A binder of this bacterial DUF2442 domain-containing protein faced a chemically mixed surface of strand, loop and helix. Charged side chains lay among hydrophobic ones, and any polar group stripped of water would need a new partner. The candidate was a 124-residue nanobody, numbered here sequentially along its chain, as is the target. All structures and binding effects were computed, and would need confirming by experiment.

Target: MNFSTIEIETPDIVQVAINEEDLTVELSDGRTITVPIAWFPRLVHATERERANWRLIAGGKGIHWPDLDEDISVQALILGKPSQESPESLKKWLDSHKKKT

Starting nanobody: QVQLVESGGGLVQPGGSLRLSCAASGFTFSTVEMGWFRQDPGKEREFVAALSGSGRLSAYADSVKGRFTISRDNAKNTLYLQMNNPKPEDTAVYYCARRDEPSGNYDSGTFDYWGQGTQVTVSS

A model of the two together, with the target as the first chain:
């Protein structure tokens, strides 16, 4: 196999399920990936309604939560990369978000 | 032309069971998210359950969790709703629906195509 000529594209997200513990995505290549929502602290601190209010972006390459201003890429899920948000950024967001709710 | 035809409605006693079917035609069924809704006269359609095209990811309204099961047979282009332990408040017209764009919002406005409905009556 010639590795230098193979370009690997990420599959698209075609379905999402989320609850208090897990985020699950179904991919266009038939895989299903489940990760703990603890990887994404804004999802942990969200209400059930806020977690459910998501939409696909970039043709299925990402998930956006408008109420949380949170994006998760399909690439991050495939690579097993949790949120890189700093504790300081999360605290600022928590303070602002709790006043709105 | 997309067509969704529900069947299997009728009278059922509380604690019994009933299975609804939705025959789908005019599209590639196996790739499309499907759902069940229900409606009382004078009220808006209420979400009951949804199922991904593959049949692996489902969602349920809290009022039916543990009692109803959504499933599909992609070889037969048919969606099902198994209604176990129905209650009088489950009495409604049940609609099969198709959704083109995935969403975490299961309001009826997020579904694009609808069947004509089948009546389920749960006797007292």

Initially, the nanobody's CDR2 loop lay against target Gln15, Thr24, Glu26 and Gly30, while Glu33 in CDR1 hydrogen-bonded to Gln15. In CDR3, Pro102 rested on target Trp54 and Leu56. Each trial modified the best design so far, the incumbent.

## Trial 1: CDR2 and CDR3

The p.Ser54Asn/p.Ser103Thr/p.Asn105Leu variant was predicted to bind the target better, and became the incumbent. Asn54 preserved serine's hydrogen bond to target Glu26. Where Ser103 had grazed target Trp54, Thr103 hydrogen-bonded to its backbone and to Arg55. Asn105 had only brushed target Ala52, whereas Leu105 packed against Arg49, Ala52 and Asn53.

The backbones of binder Gly104 and Leu105 now bonded to that of Ala52, and binder Asp107 formed a salt bridge with Arg49. Firmer CDR3 anchoring probably outweighed the hydrogen bonds lost from binder Glu33, Ser52 and Arg56, although no single substitution could be credited.

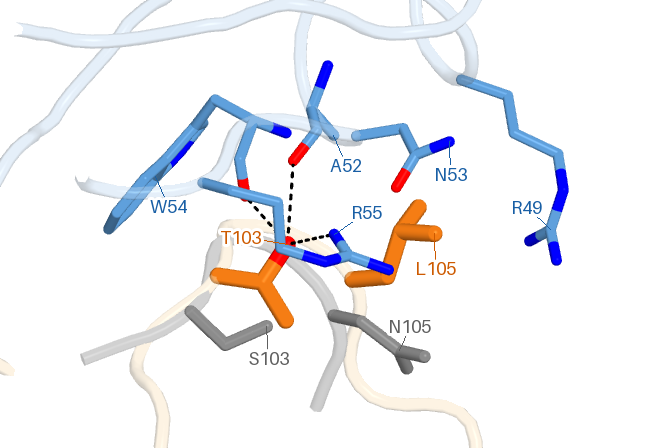
Substitutions p.Ser103Thr/p.Asn105Leu beside target Arg49 and Ala52 to Arg55, with old side chains gray, new ones orange and target residues blue. In every panel, a dashed line is a polar contact in that particular model; some don't hold up in repeat predictions, and the text doesn't count them.

## Trial 2: Position 105

The p.Leu105Lys variant's affinity was estimated to be far below the incumbent's. No reliable pose emerged, so any explanation was inference. Lysine would have replaced leucine's nonpolar packing with a positive charge near target Arg49.

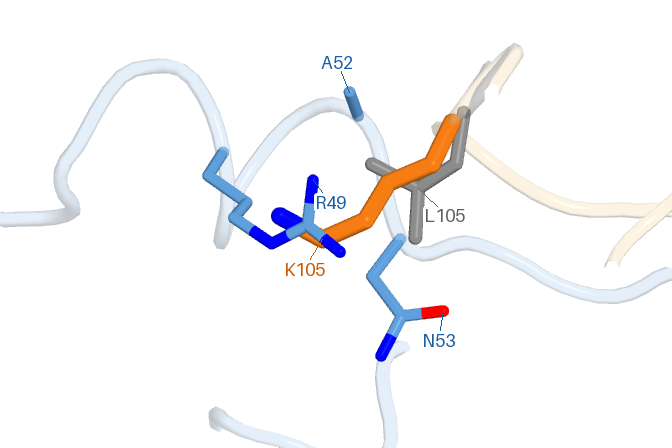
Substitution p.Leu105Lys overlaid on the earlier pose, near target Arg49, Ala52 and Asn53.

## Trial 3: Positions 104 and 105

With p.Gly104Pro/p.Leu105Ile, the binder's affinity was expected to fall steeply. The complex could not be modelled with confidence. Both original residues had made backbone bonds to target Ala52. Proline lacks an amide hydrogen and isoleucine branches close to the backbone, so either might have disturbed that pairing.

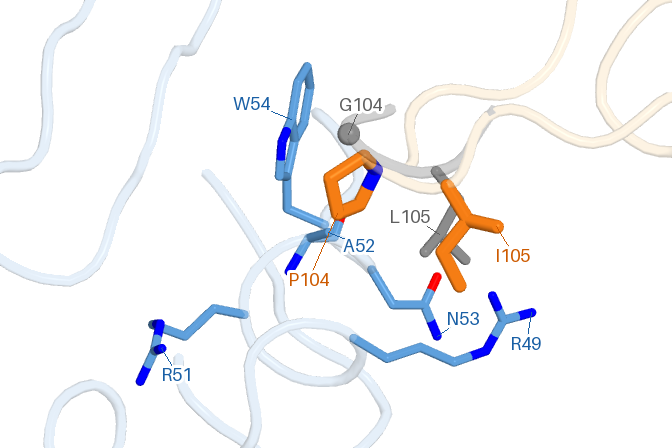
Substitutions p.Gly104Pro/p.Leu105Ile overlaid on the earlier pose, near target Arg49, Ala52 and Trp54.

## Trial 4: Position 103

The p.Thr103Trp variant was predicted to bind much worse. Its placement was uncertain, but a bulky indole seemed a poor replacement for the small, hydroxyl-bearing residue that had bonded to target Trp54 and Arg55.

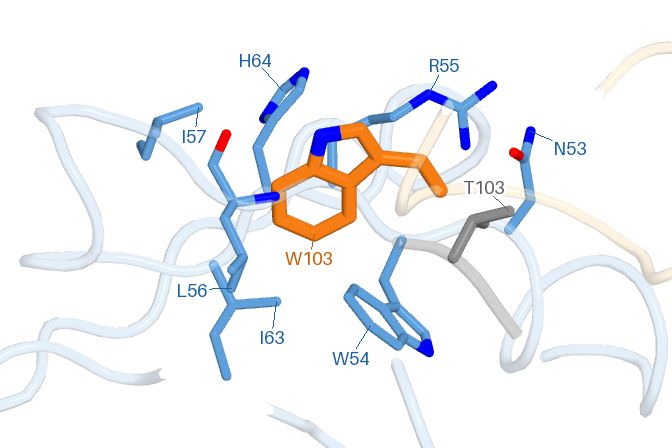
Substitution p.Thr103Trp overlaid on the earlier pose, near target Trp54, Arg55 and Leu56.

## Trial 5: Position 57

The p.Leu57Ile variant's estimated affinity was close to that of the incumbent, which was retained. Leucine in this CDR2 position had packed against target Gln15, and isoleucine also reached Ala17 and Glu26. Rearranging the same nonpolar volume apparently offered little advantage.

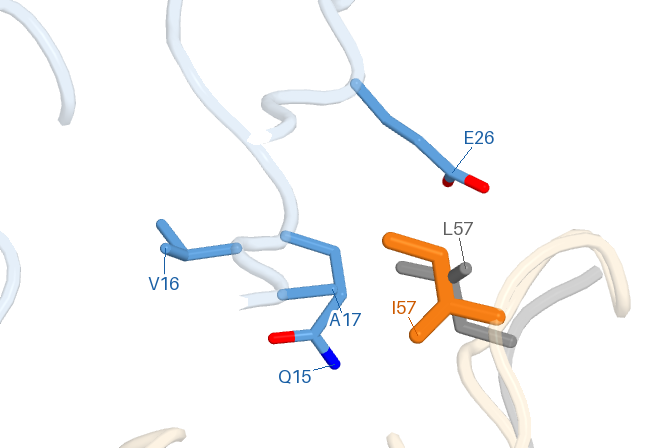
Substitution p.Leu57Ile beside target Gln15, Ala17 and Glu26.

## Trial 6: Position 103 again

Given p.Thr103Ile, the binder was expected to lose much of its affinity. No dependable pose was obtained. Isoleucine keeps threonine's branching but lacks its hydroxyl, suggesting that hydrogen bonding near target Trp54 and Arg55 mattered, although the added bulk may also have interfered.

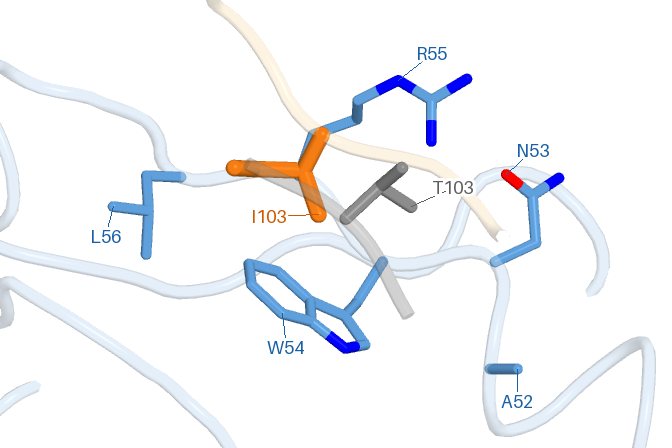
Substitution p.Thr103Ile overlaid on the earlier pose, near target Trp54 and Arg55.

## Trial 7: Positions 56 and 103

The p.Arg56Lys/p.Thr103Lys variant bound far worse in the prediction. Its pose remained unresolved. Binder Arg56 had only skimmed target Glu26 and Thr32, whereas lysine at 103 would have displaced threonine's hydrogen bonds and brought positive charge toward target Arg55. That made 103 the likelier cause, though the effects were not separated.

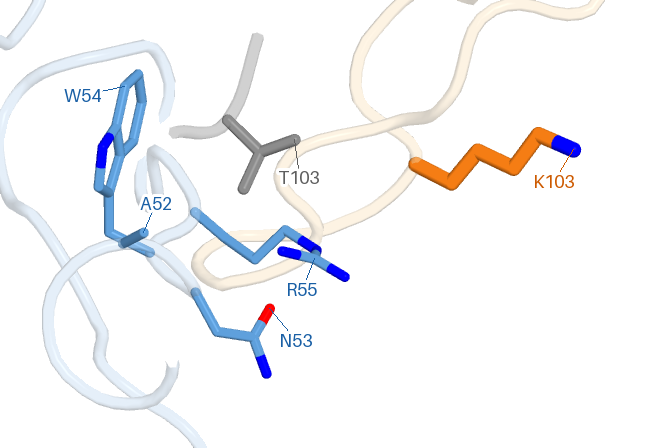
Substitution p.Thr103Lys overlaid on the earlier pose, near target Trp54 and Arg55.

## Trial 8: All three CDRs

The p.Val32Tyr/p.Asn54Ser/p.Leu105Asn variant's computed affinity lay far below the incumbent's. There was no trustworthy pose to inspect. Binder Val32 had made no steady contact, and the other substitutions restored starting residues. Serine had previously bonded to target Glu26 just as asparagine did, leaving the loss of Leu105's packing or the bulk of Tyr32 as plausible causes.

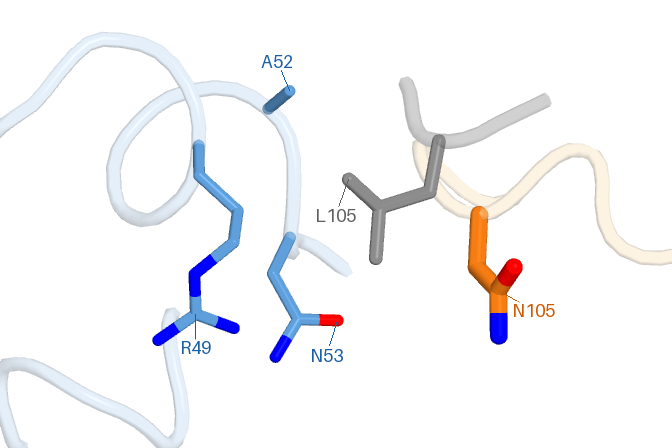
Substitution p.Leu105Asn beside target Arg49, Ala52 and Asn53.

## Trial 9: Positions 52 and 54

With p.Ser52Tyr/p.Asn54Lys, affinity was predicted to rise, and this variant became the incumbent. Ser52 had scarcely met target Gln15, and Asn54 had hydrogen-bonded to Glu26. Both replacements packed against target Val14, while binder Arg56 gained a backbone hydrogen bond to Glu26. An aromatic ring and lysine's methylene chain can both shield a valine from water, which may explain their joint benefit.

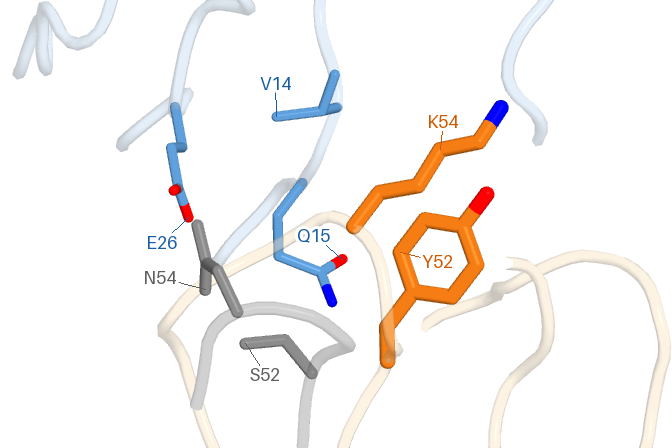
Substitutions p.Ser52Tyr/p.Asn54Lys beside target Val14, Gln15 and Glu26.

## Trial 10: Position 57 again

The p.Leu57Trp variant was predicted to bind better, and was carried forward. Leucine had rested on target Gln15 alone, but tryptophan spread across Gln15 to Ala17 and Thr24 to Glu26. Its broad, flat ring presumably covered these strands as neither leucine nor isoleucine could.

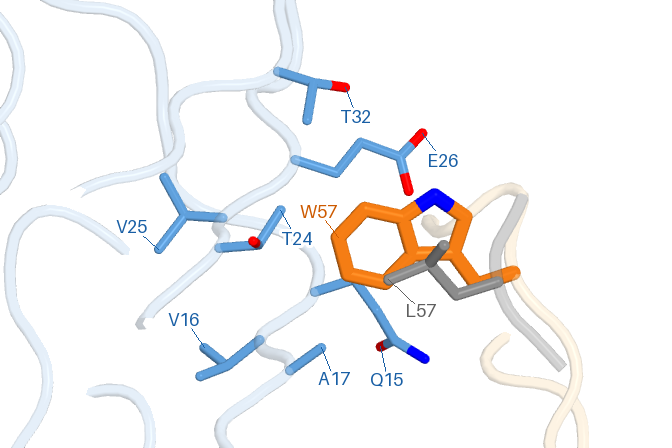
Substitution p.Leu57Trp against target Gln15 to Ala17 and Thr24 to Glu26.

## Trial 11: Positions 31 and 54

The p.Thr31Ile/p.Lys54Asn variant's affinity was estimated to be lower than the incumbent's. Neither residue at CDR1 position 31 touched the target steadily, and Asn54 gave up lysine's packing on target Val14. Binder Arg56 lost its packing and backbone bond with Glu26, and Trp57 lost contact with Val16, suggesting a loosened CDR2.

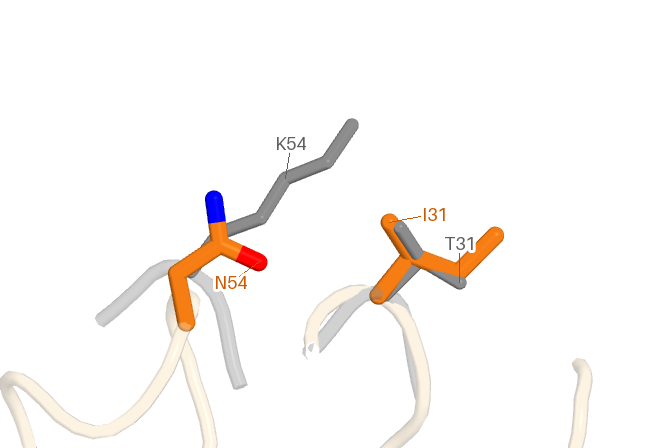
Substitutions p.Thr31Ile/p.Lys54Asn, with the old binder overlaid on the new pose and no target residue near enough to draw.

## Trial 12: Position 31

Carrying p.Thr31Ile alone, the binder was expected to lose affinity sharply. Position 31 again made no steady contact, yet binder Tyr52 left target Val14, and Arg56 lost its packing and backbone bond with Glu26. The effect was presumably indirect, and the contacts did not explain why it exceeded that of the double substitution.

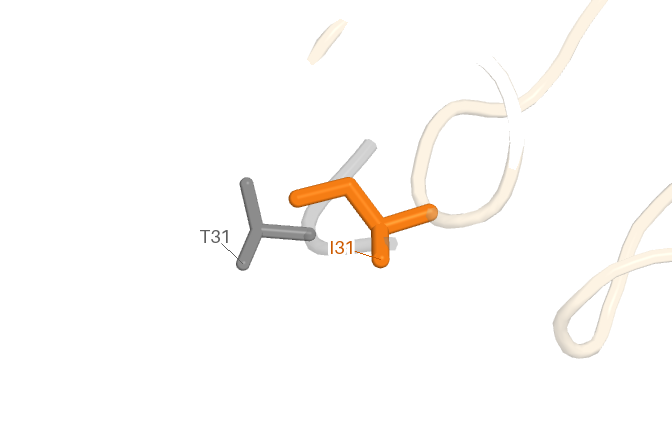
Substitution p.Thr31Ile, with no target residue near enough to draw.

## Trial 13: Positions 56 and 104

The p.Arg56Tyr/p.Gly104Leu variant was predicted to bind far worse. It yielded no credible pose. In the incumbent, Arg56 formed a salt bridge with target Glu26 and hydrogen-bonded to the Gly30 backbone. Tyrosine could not supply that charge, and leucine might have crowded the backbone pairing of Gly104 with target Ala52. Either could have been responsible.

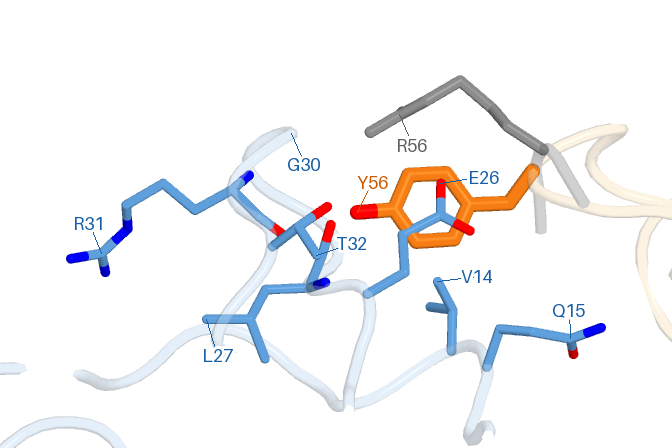
Substitution p.Arg56Tyr overlaid on the earlier pose, near target Glu26, Gly30 and Thr32.

## Trial 14: Position 54

The p.Lys54Asn variant's estimated affinity was below the incumbent's. Asparagine made no steady contact, binder Tyr52 also left target Val14, and Arg56 lost its packing and backbone bond with Glu26. A new hydrogen bond from Trp57 to Glu26 evidently did not compensate. Lysine's longer chain thus appeared to help seat its neighbours.

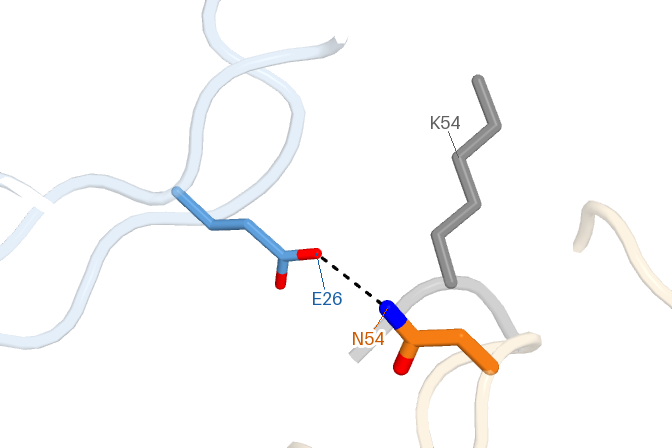
Substitution p.Lys54Asn near target Glu26, with the old binder overlaid on the new pose.

## Trial 15: Position 105 again

With p.Leu105Met, affinity was predicted to fall. Methionine still packed against target Arg49, Ala52 and Asn53, but the backbone bond to Ala52 disappeared. Leucine's branched, less flexible shape may have held the loop in better register.

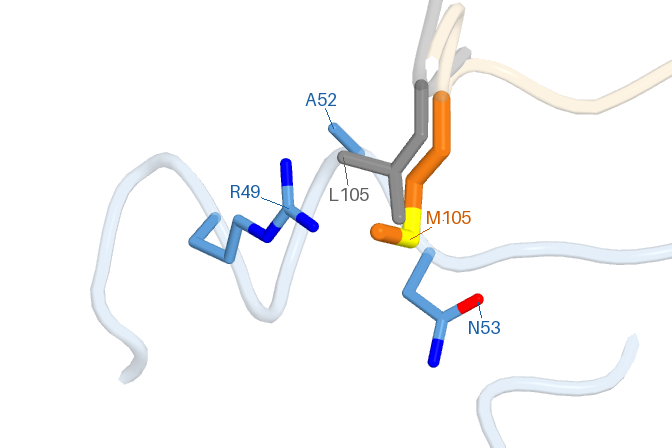
Substitution p.Leu105Met beside target Arg49, Ala52 and Asn53.

## Trial 16: Position 104

The p.Gly104Asn variant bound much worse by computation. No convincing pose was found. Glycine's bond to target Ala52 may have required a close approach or backbone conformation that a side chain would hinder, consistent with the earlier proline and leucine variants.

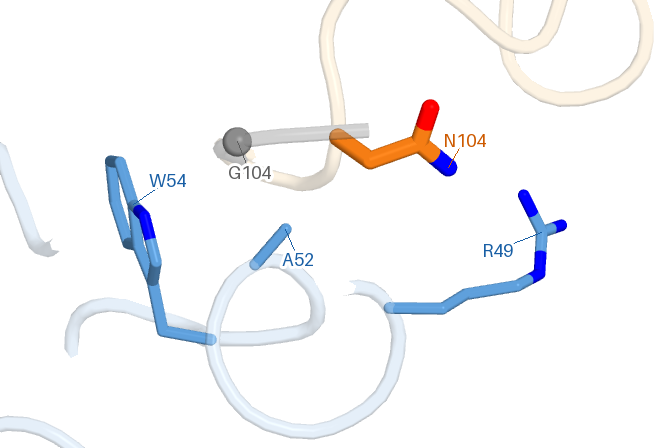
Substitution p.Gly104Asn overlaid on the earlier pose, near target Arg49, Ala52 and Trp54.

## The resulting design

The best design was that of trial 10, carrying p.Ser52Tyr/p.Ser54Lys/p.Leu57Trp/p.Ser103Thr/p.Asn105Leu. Its interface was modelled with confidence, and it was predicted to bind far better than the starting nanobody.

Final nanobody: QVQLVESGGGLVQPGGSLRLSCAASGFTFSTVEMGWFRQDPGKEREFVAALYGKGRWSAYADSVKGRFTISRDNAKNTLYLQMNNPKPEDTAVYYCARRDEPTGLYDSGTFDYWGQGTQVTVSS

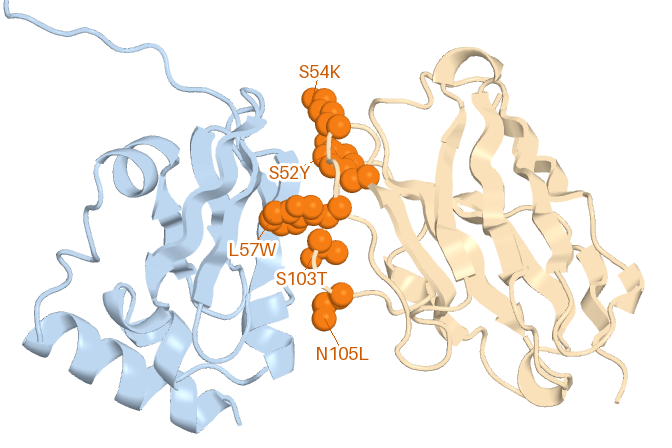
The final complex, with the target pale blue, the binder pale orange and side chains that differ from the start as orange spheres.

On the target's strands, the predictions favored broad packing by CDR2: aromatic Tyr52 and long-chained Lys54 over Val14, and Trp57 across Gln15 to Ala17 and Thr24 to Glu26. Positively charged Arg56 complemented target Glu26.

In CDR3, they favored a close fit: a small hydrogen-bonding Thr103 by target Trp54 and Arg55, glycine at 104, and nonpolar Leu105 against Arg49, Ala52 and Asn53. Binder Pro102 on target Trp54 and Leu56, and acidic Asp107 opposite Arg49, completed the interface, though neither was varied.

The predictions argued against larger residues at 103, a side chain at 104, lysine or methionine at 105, and a return to asparagine at 54. They also disfavored isoleucine at 31, even though that position made no steady contact with the target.